# Side-chain swaps in a minibinder against a LURP-one-related protein

The target is a LURP-one-related family protein from Tissierellia.

Target sequence: MHNLYVKQKVFKITDHYEVLDYNQNAVYYVDQDFKIIGNTVNVTKADGSGNFVIDREIFTLMPRYNVKFSDGRSFVIKQNFTFFRKDIDVISDEYSLKLEGNFLDLNFSIYDSERLVGEISQEILAWGDTFVIRVIEPEYEEELLALLIAVDDIKDMQQH

Starting minibinder sequence: ETLKEVLRKVLKYAKKQGEIAEELVEVIEELLEVLEENGDDFDDEVMEEIEDLMEDIEKELGKVGRYAFAQGYDITEYFELKQELLRAIFKFAN

This is the structural model for those sequences.
């Protein structure tokens, strides 16, 4: 179990930002490719061990994101609309992730089936307002980061 | 803007898009009819019908957008209306 940190002042403001460990060392580099239509986010591990890409689909009505990892894994993050369920689905052949909590405040927990694998929250730390990813199960670290990025984009669309 | 108001804007746009949007027009008209007939009080059967029609609208609206983009048509109005519709759906559901 360990935490990742993203300073709010750089998140969404810059094309390039870092995801930090508790010692403020970069663990990921995030590069956003802003386009007139669509958005691509490239995330690279600082140690060179891998990367992943988040692409938002442009012709869906409800927000939908394709996440593709360098090792061939993939999953889909999508906003649901039903009167009985107002949540975000993760669609994957490998796991059944579920978000619980208040994603509009970026304060939610992530479960694989019934097992808590991570938590995302906003914290006021000594170095400023920060998004904190609590990585409870280390094998889900990349997925948790992808969820923060995508869910924040969904939140921004709802609050416009 | 209410969901009905935005759906009417999307309907007007869809009617100008030709044959690719014939199914989109039909589904929007059907949804507008359901919303007008039931006011604000929806039982479970009507809510399920609204959800099914919304899924059909998403599918058909996507077809229109992909077609327009592939043809090189100006898609500015398409994306503006899509964003208005999404916001109206969020407000309707809440």
């Amino acid at each position: 179990m360990h935490n990742l940190y993203v300073k709010q002042k750089v998140f969404k403001i810059t094309d390039h930002y870092e995801v930090l460990d508790y010692n403020q060392n970069a663990v990921y580099y995030v590069d956003q490719d802003f386009k007139i239509i669509g958005n691509t986010v490239n995330v690279t591990k600082a140690d060179g061990s891998g990367n992943f890409v988040i692409d938002r689909e442009i012709f869906t009505l409800m927000p939908r994101y394709n996440v593709k990892f360098s090792d061939g894994r993939s999953f889909v993050i999508k906003q649901n609309f039903t009167f009985f369920r107002k949540d975000i689905d993760v669609i994957s052949d490998e796991y059944s992730l579920k978000l619980e909590g208040n994603f509009l405040d970026l304060n939610f927990s992530i479960y694989d089936s019934e097992r808590l694998v991570g938590e995302i929250s906003q914290e006021i730390l000594a170095w400023g307002d920060t998004f904190v990813i609590r990585v409870i199960e280390p094998e889900y670290e990349e997925e948790l980061l992808a969820l923060l990025i995508a869910v924040d984009d969904i939140k921004d669309m709802q609050q416009h | 803007e209410t969901l009905k108001e935005v759906l009417r804007k999307v309907l007007k746009y869809a009617k100008k898009q030709g044959e690719i949007a014939e199914e989109l027009v039909e589904v929007i008209e059907e949804l507008l009819e359901v919303l007008e007939e039931n006011g604000d009080d929806f039982d479970d059967e009507v809510m399920e019908e609204i959800e099914d029609l919304m899924e059909d609208i998403e599918k058909e609206l996507g077809k229109v957008g992909r077609y327009a983009f592939a043809q090189g048509y100006d898609i500015t109005e398409y994306f503006e209306l899509k964003q208005e519709l999404l916001r109206a759906i969020f407000k309707f559901a809440n």

All structures and binding effects described here come from computation, not from experiment.

## Helix 4 of the binder

The first variant swaps L to Y at position 86, where the binder's leucine rests against L61, M62 and P63 in a target loop. The swap is expected to enhance affinity, and this variant becomes the current lead. Y86 gives up L61 but reaches the target's Q79, M157 and Q158, hydrogen bonding to Q79, while the binder's R87 engages the target's C-terminal end. The longer, hydroxyl-tipped ring probably suits a site that mixes nonpolar and amide side chains.

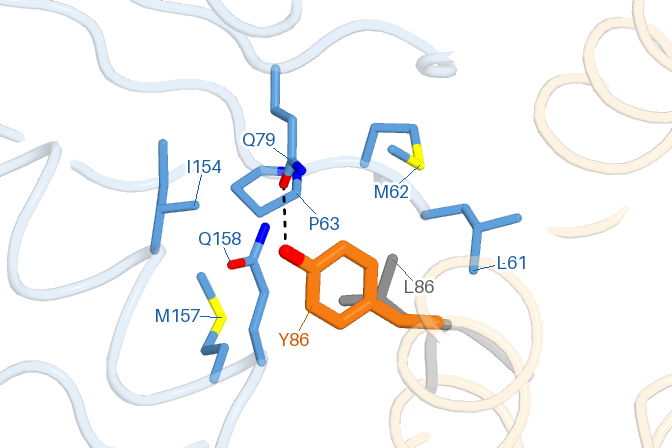
L to Y at position 86 near target M62, P63, Q79, M157 and Q158, with the old side chain gray, the new one orange and target residues blue. Dashes in these pictures mark polar contacts in a single prediction; a bond that most other predictions lack is treated as absent in the text.

The next swap is F to L at position 79, whose ring lies against the target's I36, I58 and F59. Predicted affinity is essentially unchanged, and the lead keeps F79. Leucine only grazes the target's I36, I37 and I58, but the binder's I75 now meets target F59, which may compensate.

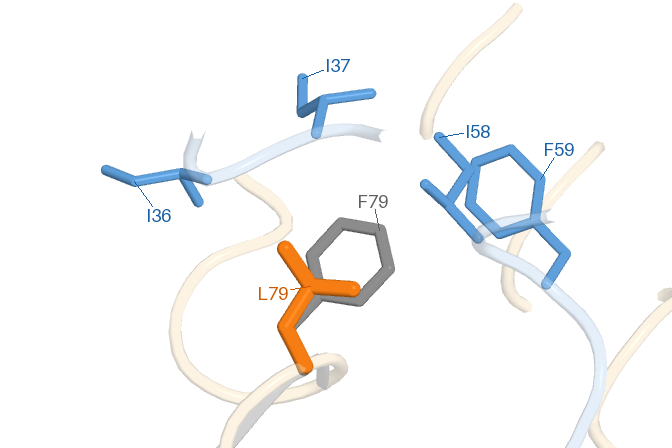
F to L at position 79, with target I36, I37, I58 and F59.

R to Q at position 87 replaces an arginine that lies against target H160 and hydrogen bonds to the backbone of M157 and H160. The swap is predicted to be neutral and is not retained. Glutamine bonds to the target backbone at M157 and Q158, suggesting that the positive charge is dispensable.

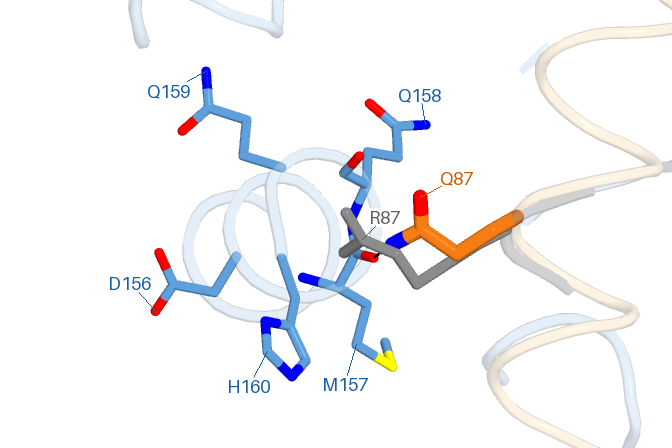
R to Q at position 87, with target M157, Q158 and H160.

## Around the target's F59

One variant combines E to D at position 55 with G to F at position 65, both in helix 3. The glutamate forms a salt bridge with target R85, and the glycine just brushes target F59. Together the swaps are expected to reduce affinity, so the lead stands. The shorter D55 has no stable partner, and F65 contacts target F59 while the binder's Y78 and F79 lose it. Either the broken bridge or crowding by the new ring could be responsible.

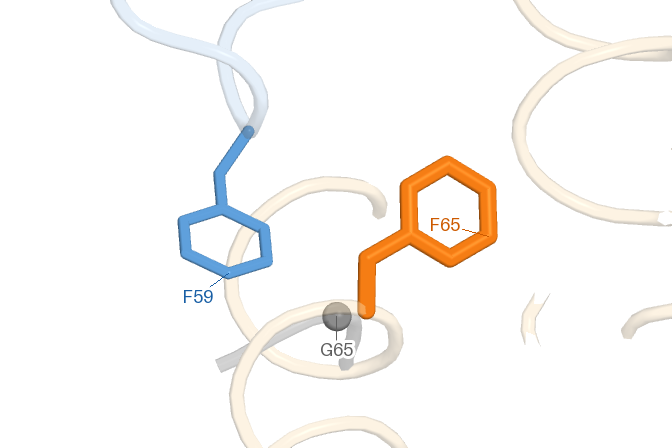
G to F at position 65, with target F59.

Y to H at position 78 is paired with Y to L at position 86. The binder's Y78 leans on target F59, while Y86 spans the target's M62, P63, Q79, M157 and Q158. This combination is predicted to be damaging and is set aside. H78 still touches F59, but L86 reaches neither Q79 nor Q158. Since leucine already compared poorly with tyrosine here, the reversal is the likelier cause, although histidine may contribute.

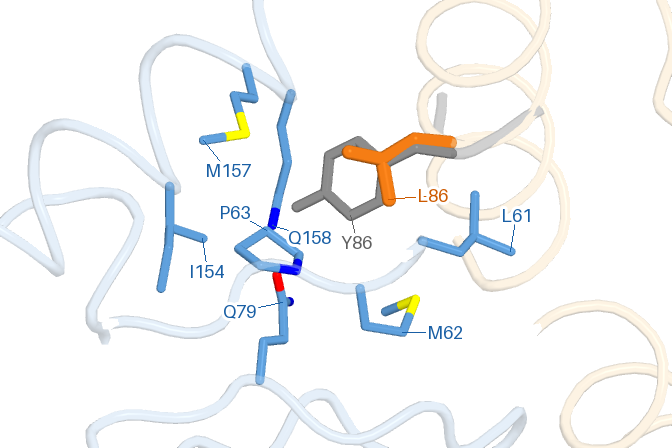
Y to L at position 86, with target M62, P63, Q79, M157 and Q158.

## The target's F81 to F84 loop

Toward the end of helix 4, a variant swaps I to A at position 89 and F to M at position 92. The isoleucine touches target L61 and F81, and the phenylalanine touches target F83. The pair is predicted to be advantageous, and both swaps join Y86 in the current lead. A89 retains only F81, M92 stays against F83, and the binder's F42 also reaches F83. A smaller residue and a more flexible one may let the target's rings settle more comfortably, but neither swap can be credited alone.

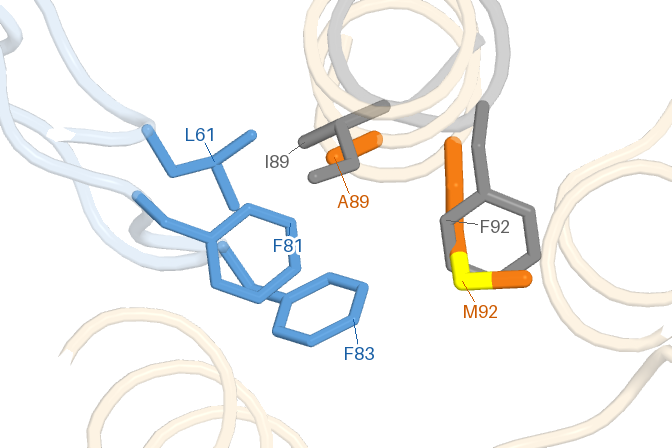
I to A at position 89 and F to M at position 92, with target L61, F81 and F83.

In helix 3, M to K at position 47 alters a residue lying against target F83 and F84. Little change in affinity is expected, and methionine stays. Lysine touches both rings, presumably because its hydrocarbon stem can stand in for methionine.

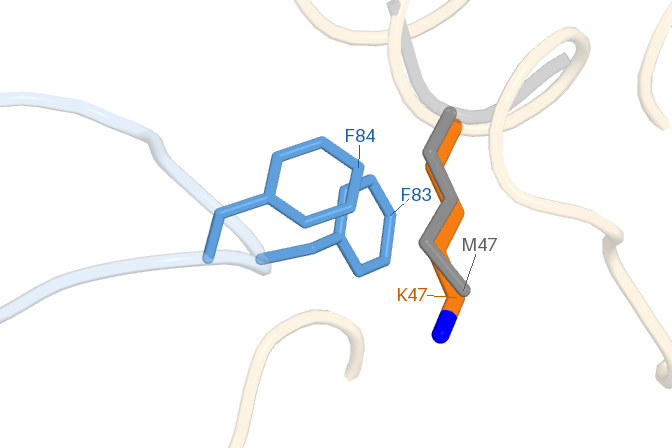
M to K at position 47, with target F83 and F84.

E to L at position 51 replaces a glutamate that runs along target F81 through F84, hydrogen bonding to T82 and to the backbone of F83. A reduction in affinity is expected, and the lead keeps E51. Leucine touches only F81 and F83 and cannot make those bonds. The binder's F42, D44 and E48 also lose their contacts with the loop, despite new ones between its F90 and N94 and target K86. The carboxylate probably holds this loop in position for its neighbours.

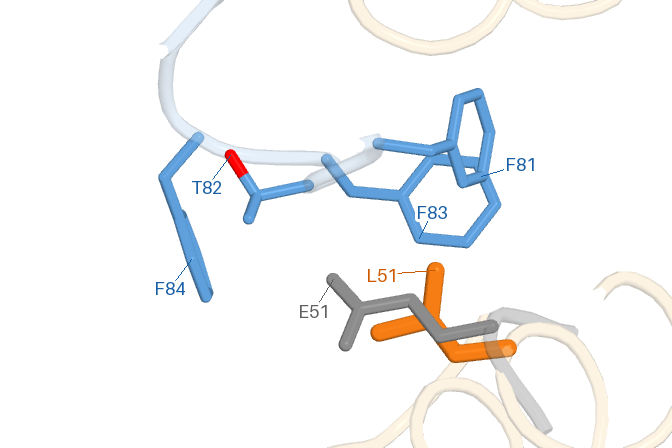
E to L at position 51, with target F81, T82, F83 and F84.

## Helix 3 and the edges of the interface

The swap of K to E at position 59 concerns a binder residue with no persistent target contact. It is predicted to be tolerated, without benefit, and is not kept. Glutamate likewise finds no partner, which probably explains why reversing the charge matters so little.

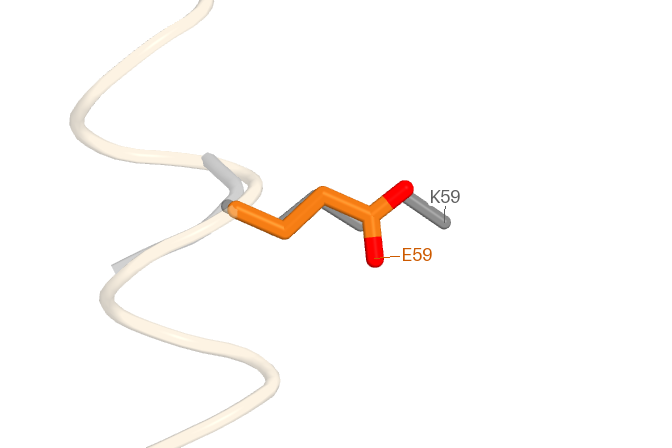
K to E at position 59, with no target residue near enough to be drawn.

Another variant joins F to I at position 42 with G to L at position 65. F42, in a binder loop, touches target F83, while G65 is in only glancing contact with target F59. The prediction is that the pair is damaging, so neither is adopted. I42 has no lasting contact. L65 meets target F59, but the binder's Y78 loses that ring and its K82 loses a hydrogen bond to the backbone of target I58. Crowding at position 65 is again plausible, though this variant cannot separate the two swaps.

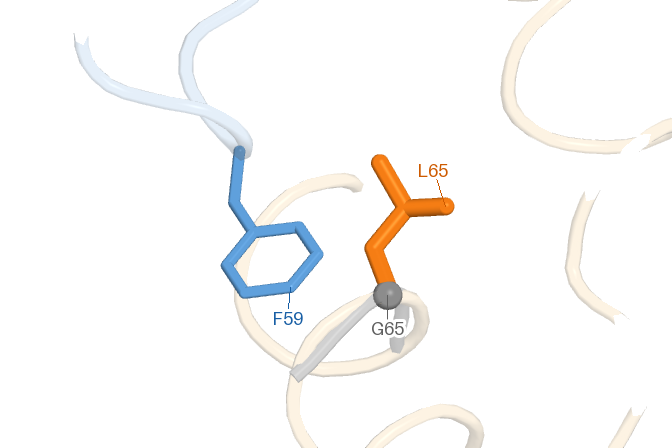
G to L at position 65, with target F59.

R to L at position 66 changes another binder residue that rests on target F59. Expected affinity stays about level, and the lead is unchanged. Leucine keeps the contact, so the arginine probably serves here through its nonpolar stem.

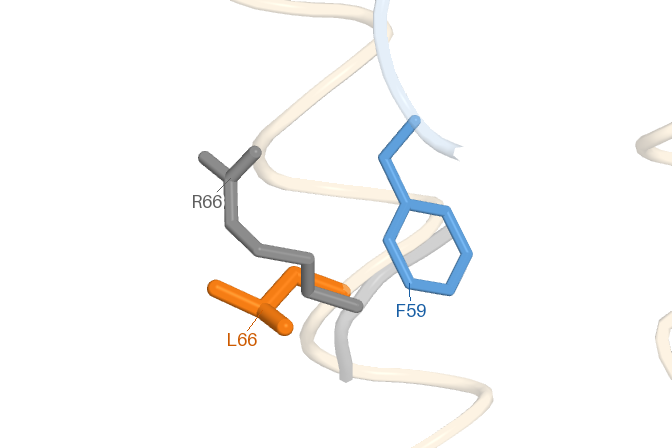
R to L at position 66, with target F59.

I to V at position 50 accompanies R to Y at position 87. The isoleucine touches target F81 and F83, and the arginine bonds to the target backbone at M157 and H160. The two are predicted to be neutral together and are not carried forward. Valine keeps both rings, while tyrosine lies against target Q158 and H160 without the backbone bonds. As with glutamine, position 87 appears accommodating.

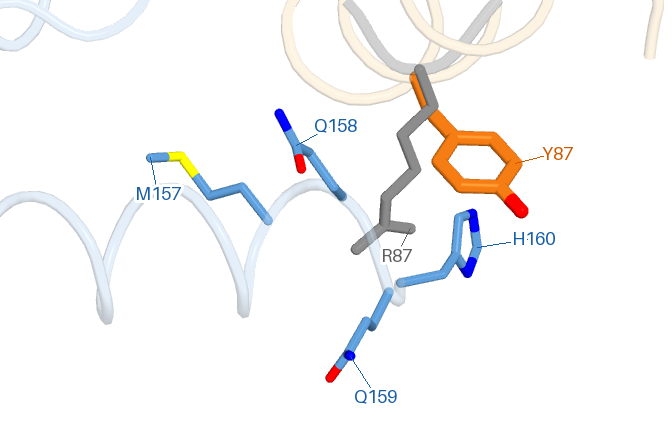
R to Y at position 87, with target M157, Q158 and H160.

F to Y at position 69 adds a hydroxyl to a ring that contacts target I37 and F59. No appreciable effect on affinity is expected, and phenylalanine remains. Y69 keeps F59, loses I37 and gains no hydrogen bond to the target, so the hydroxyl seems to offer little.

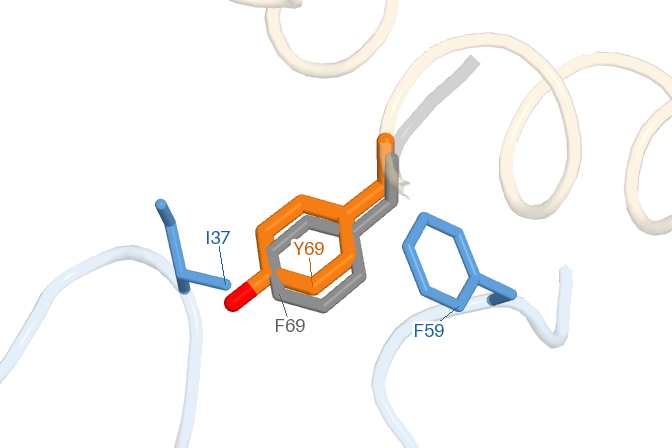
F to Y at position 69, with target I37 and F59.

## The target's F59 to M62 segment and the binder's C terminus

A variant couples E to V at position 58 with A to I at position 89. The glutamate lies along target T60 and L61 and hydrogen bonds to the backbone of L61 and M62, while the alanine touches target F81. These swaps are expected to reduce affinity sharply, and the lead holds. V58 retains only a nonpolar contact with L61, and I89 again touches both L61 and F81. Losing the backbone bonds is probably the larger cost, because earlier leads accommodate I89, but the valine swap is not tested alone.

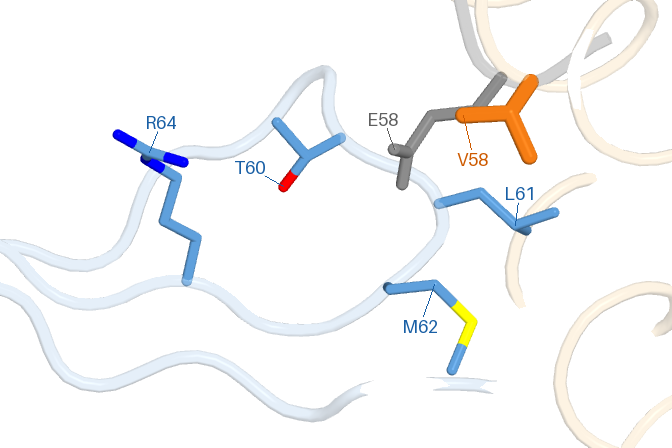
E to V at position 58, with target T60, L61 and M62.

At the binder's C terminus, M to S at position 92 comes with N to H at position 94. The methionine rests on target F83, and the asparagine scarcely reaches target D87. Their combined effect is predicted to be negligible, so both are left out. Serine only skims target F81 and F83, whereas histidine hydrogen bonds to D87. A loss and a gain may cancel, or both may be minor.

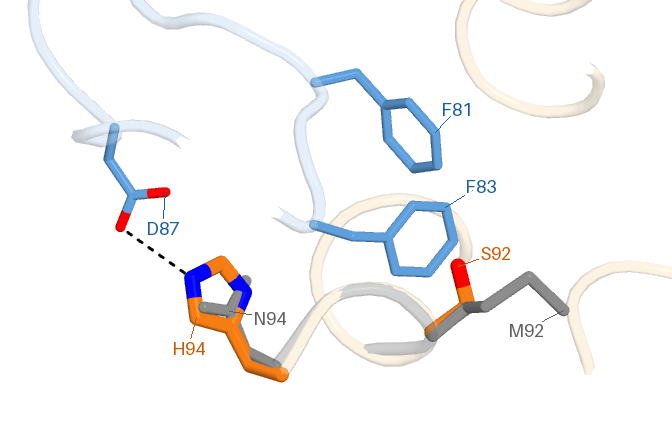
M to S at position 92 and N to H at position 94, with target F81, F83 and D87.

G to L at position 62 places a side chain where the binder only lightly touches target F59. This swap is predicted to be tolerated but no better, and glycine stays. Leucine meets target F59 and T60, and salt bridges form from binder E58 to target K78 and from binder R66 to target E57. However, binder E58 loses its bond to the L61 backbone, which may offset these gains.

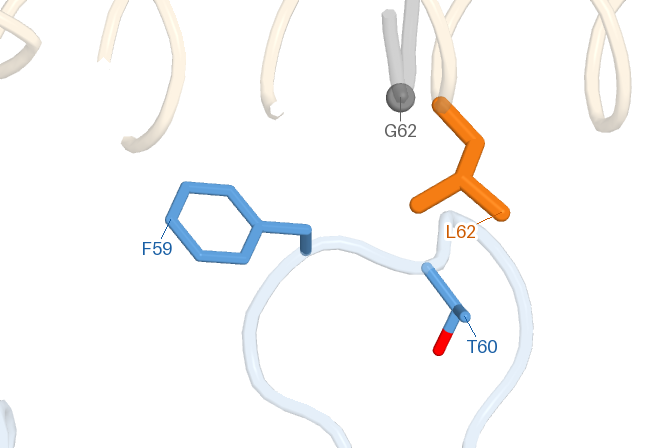
G to L at position 62, with target F59 and T60.

G to L at position 65 is then made alone, replacing the glycine that sits just within reach of target F59. On its own it is expected to reduce affinity, and it is not adopted. Leucine contacts F59 while the binder's Y78 loses it, as in both earlier variants with a large residue here. Bulk at this position probably disturbs the seating of the target's ring, and it could account for those earlier results without the accompanying swaps.

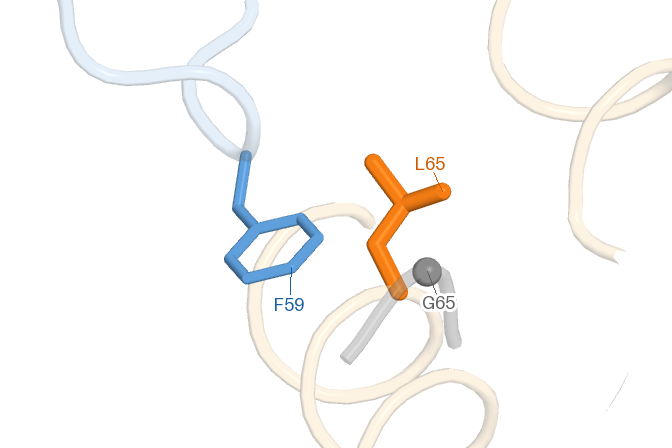
G to L at position 65, with target F59.

## The interface as a whole

The best design overall carries L to Y at position 86, I to A at position 89 and F to M at position 92. It is expected to bind more tightly than the starting design, and its interface is predicted with confidence.

Final sequence: ETLKEVLRKVLKYAKKQGEIAEELVEVIEELLEVLEENGDDFDDEVMEEIEDLMEDIEKELGKVGRYAFAQGYDITEYFELKQELYRAAFKMAN

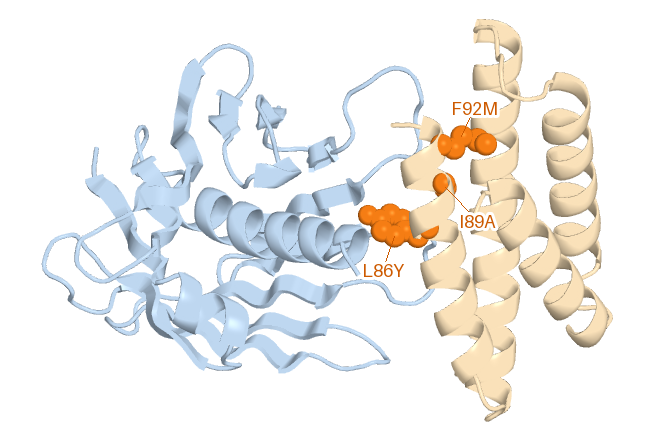
The final complex, with the target pale blue, the binder pale orange and side chains that differ from the start as orange spheres.

The predictions favor a binder that surrounds the target's exposed hydrophobic loop residues while hydrogen bonding to their backbone. Glutamates at binder positions 51 and 58 supply such bonds, to target F83 and to L61 and M62 respectively, and nonpolar replacements are best avoided, with the more direct evidence at 51. Position 86 favors tyrosine, which links the target's M62 and P63 to Q79 and the C-terminal helix.

Around target F81 and F83, the predictions prefer A89 and M92 as a pair, alongside nonpolar contact from binder positions 47, 50 and 54. Target F59 is enclosed by the binder's R66, F69, Y78 and F79, and the models favor keeping glycine at position 65 over adding leucine or phenylalanine. Binder positions 47, 59, 62, 66, 69, 79 and 87 accept the substitutes tried with little predicted change, so extra contact there need not bring extra affinity.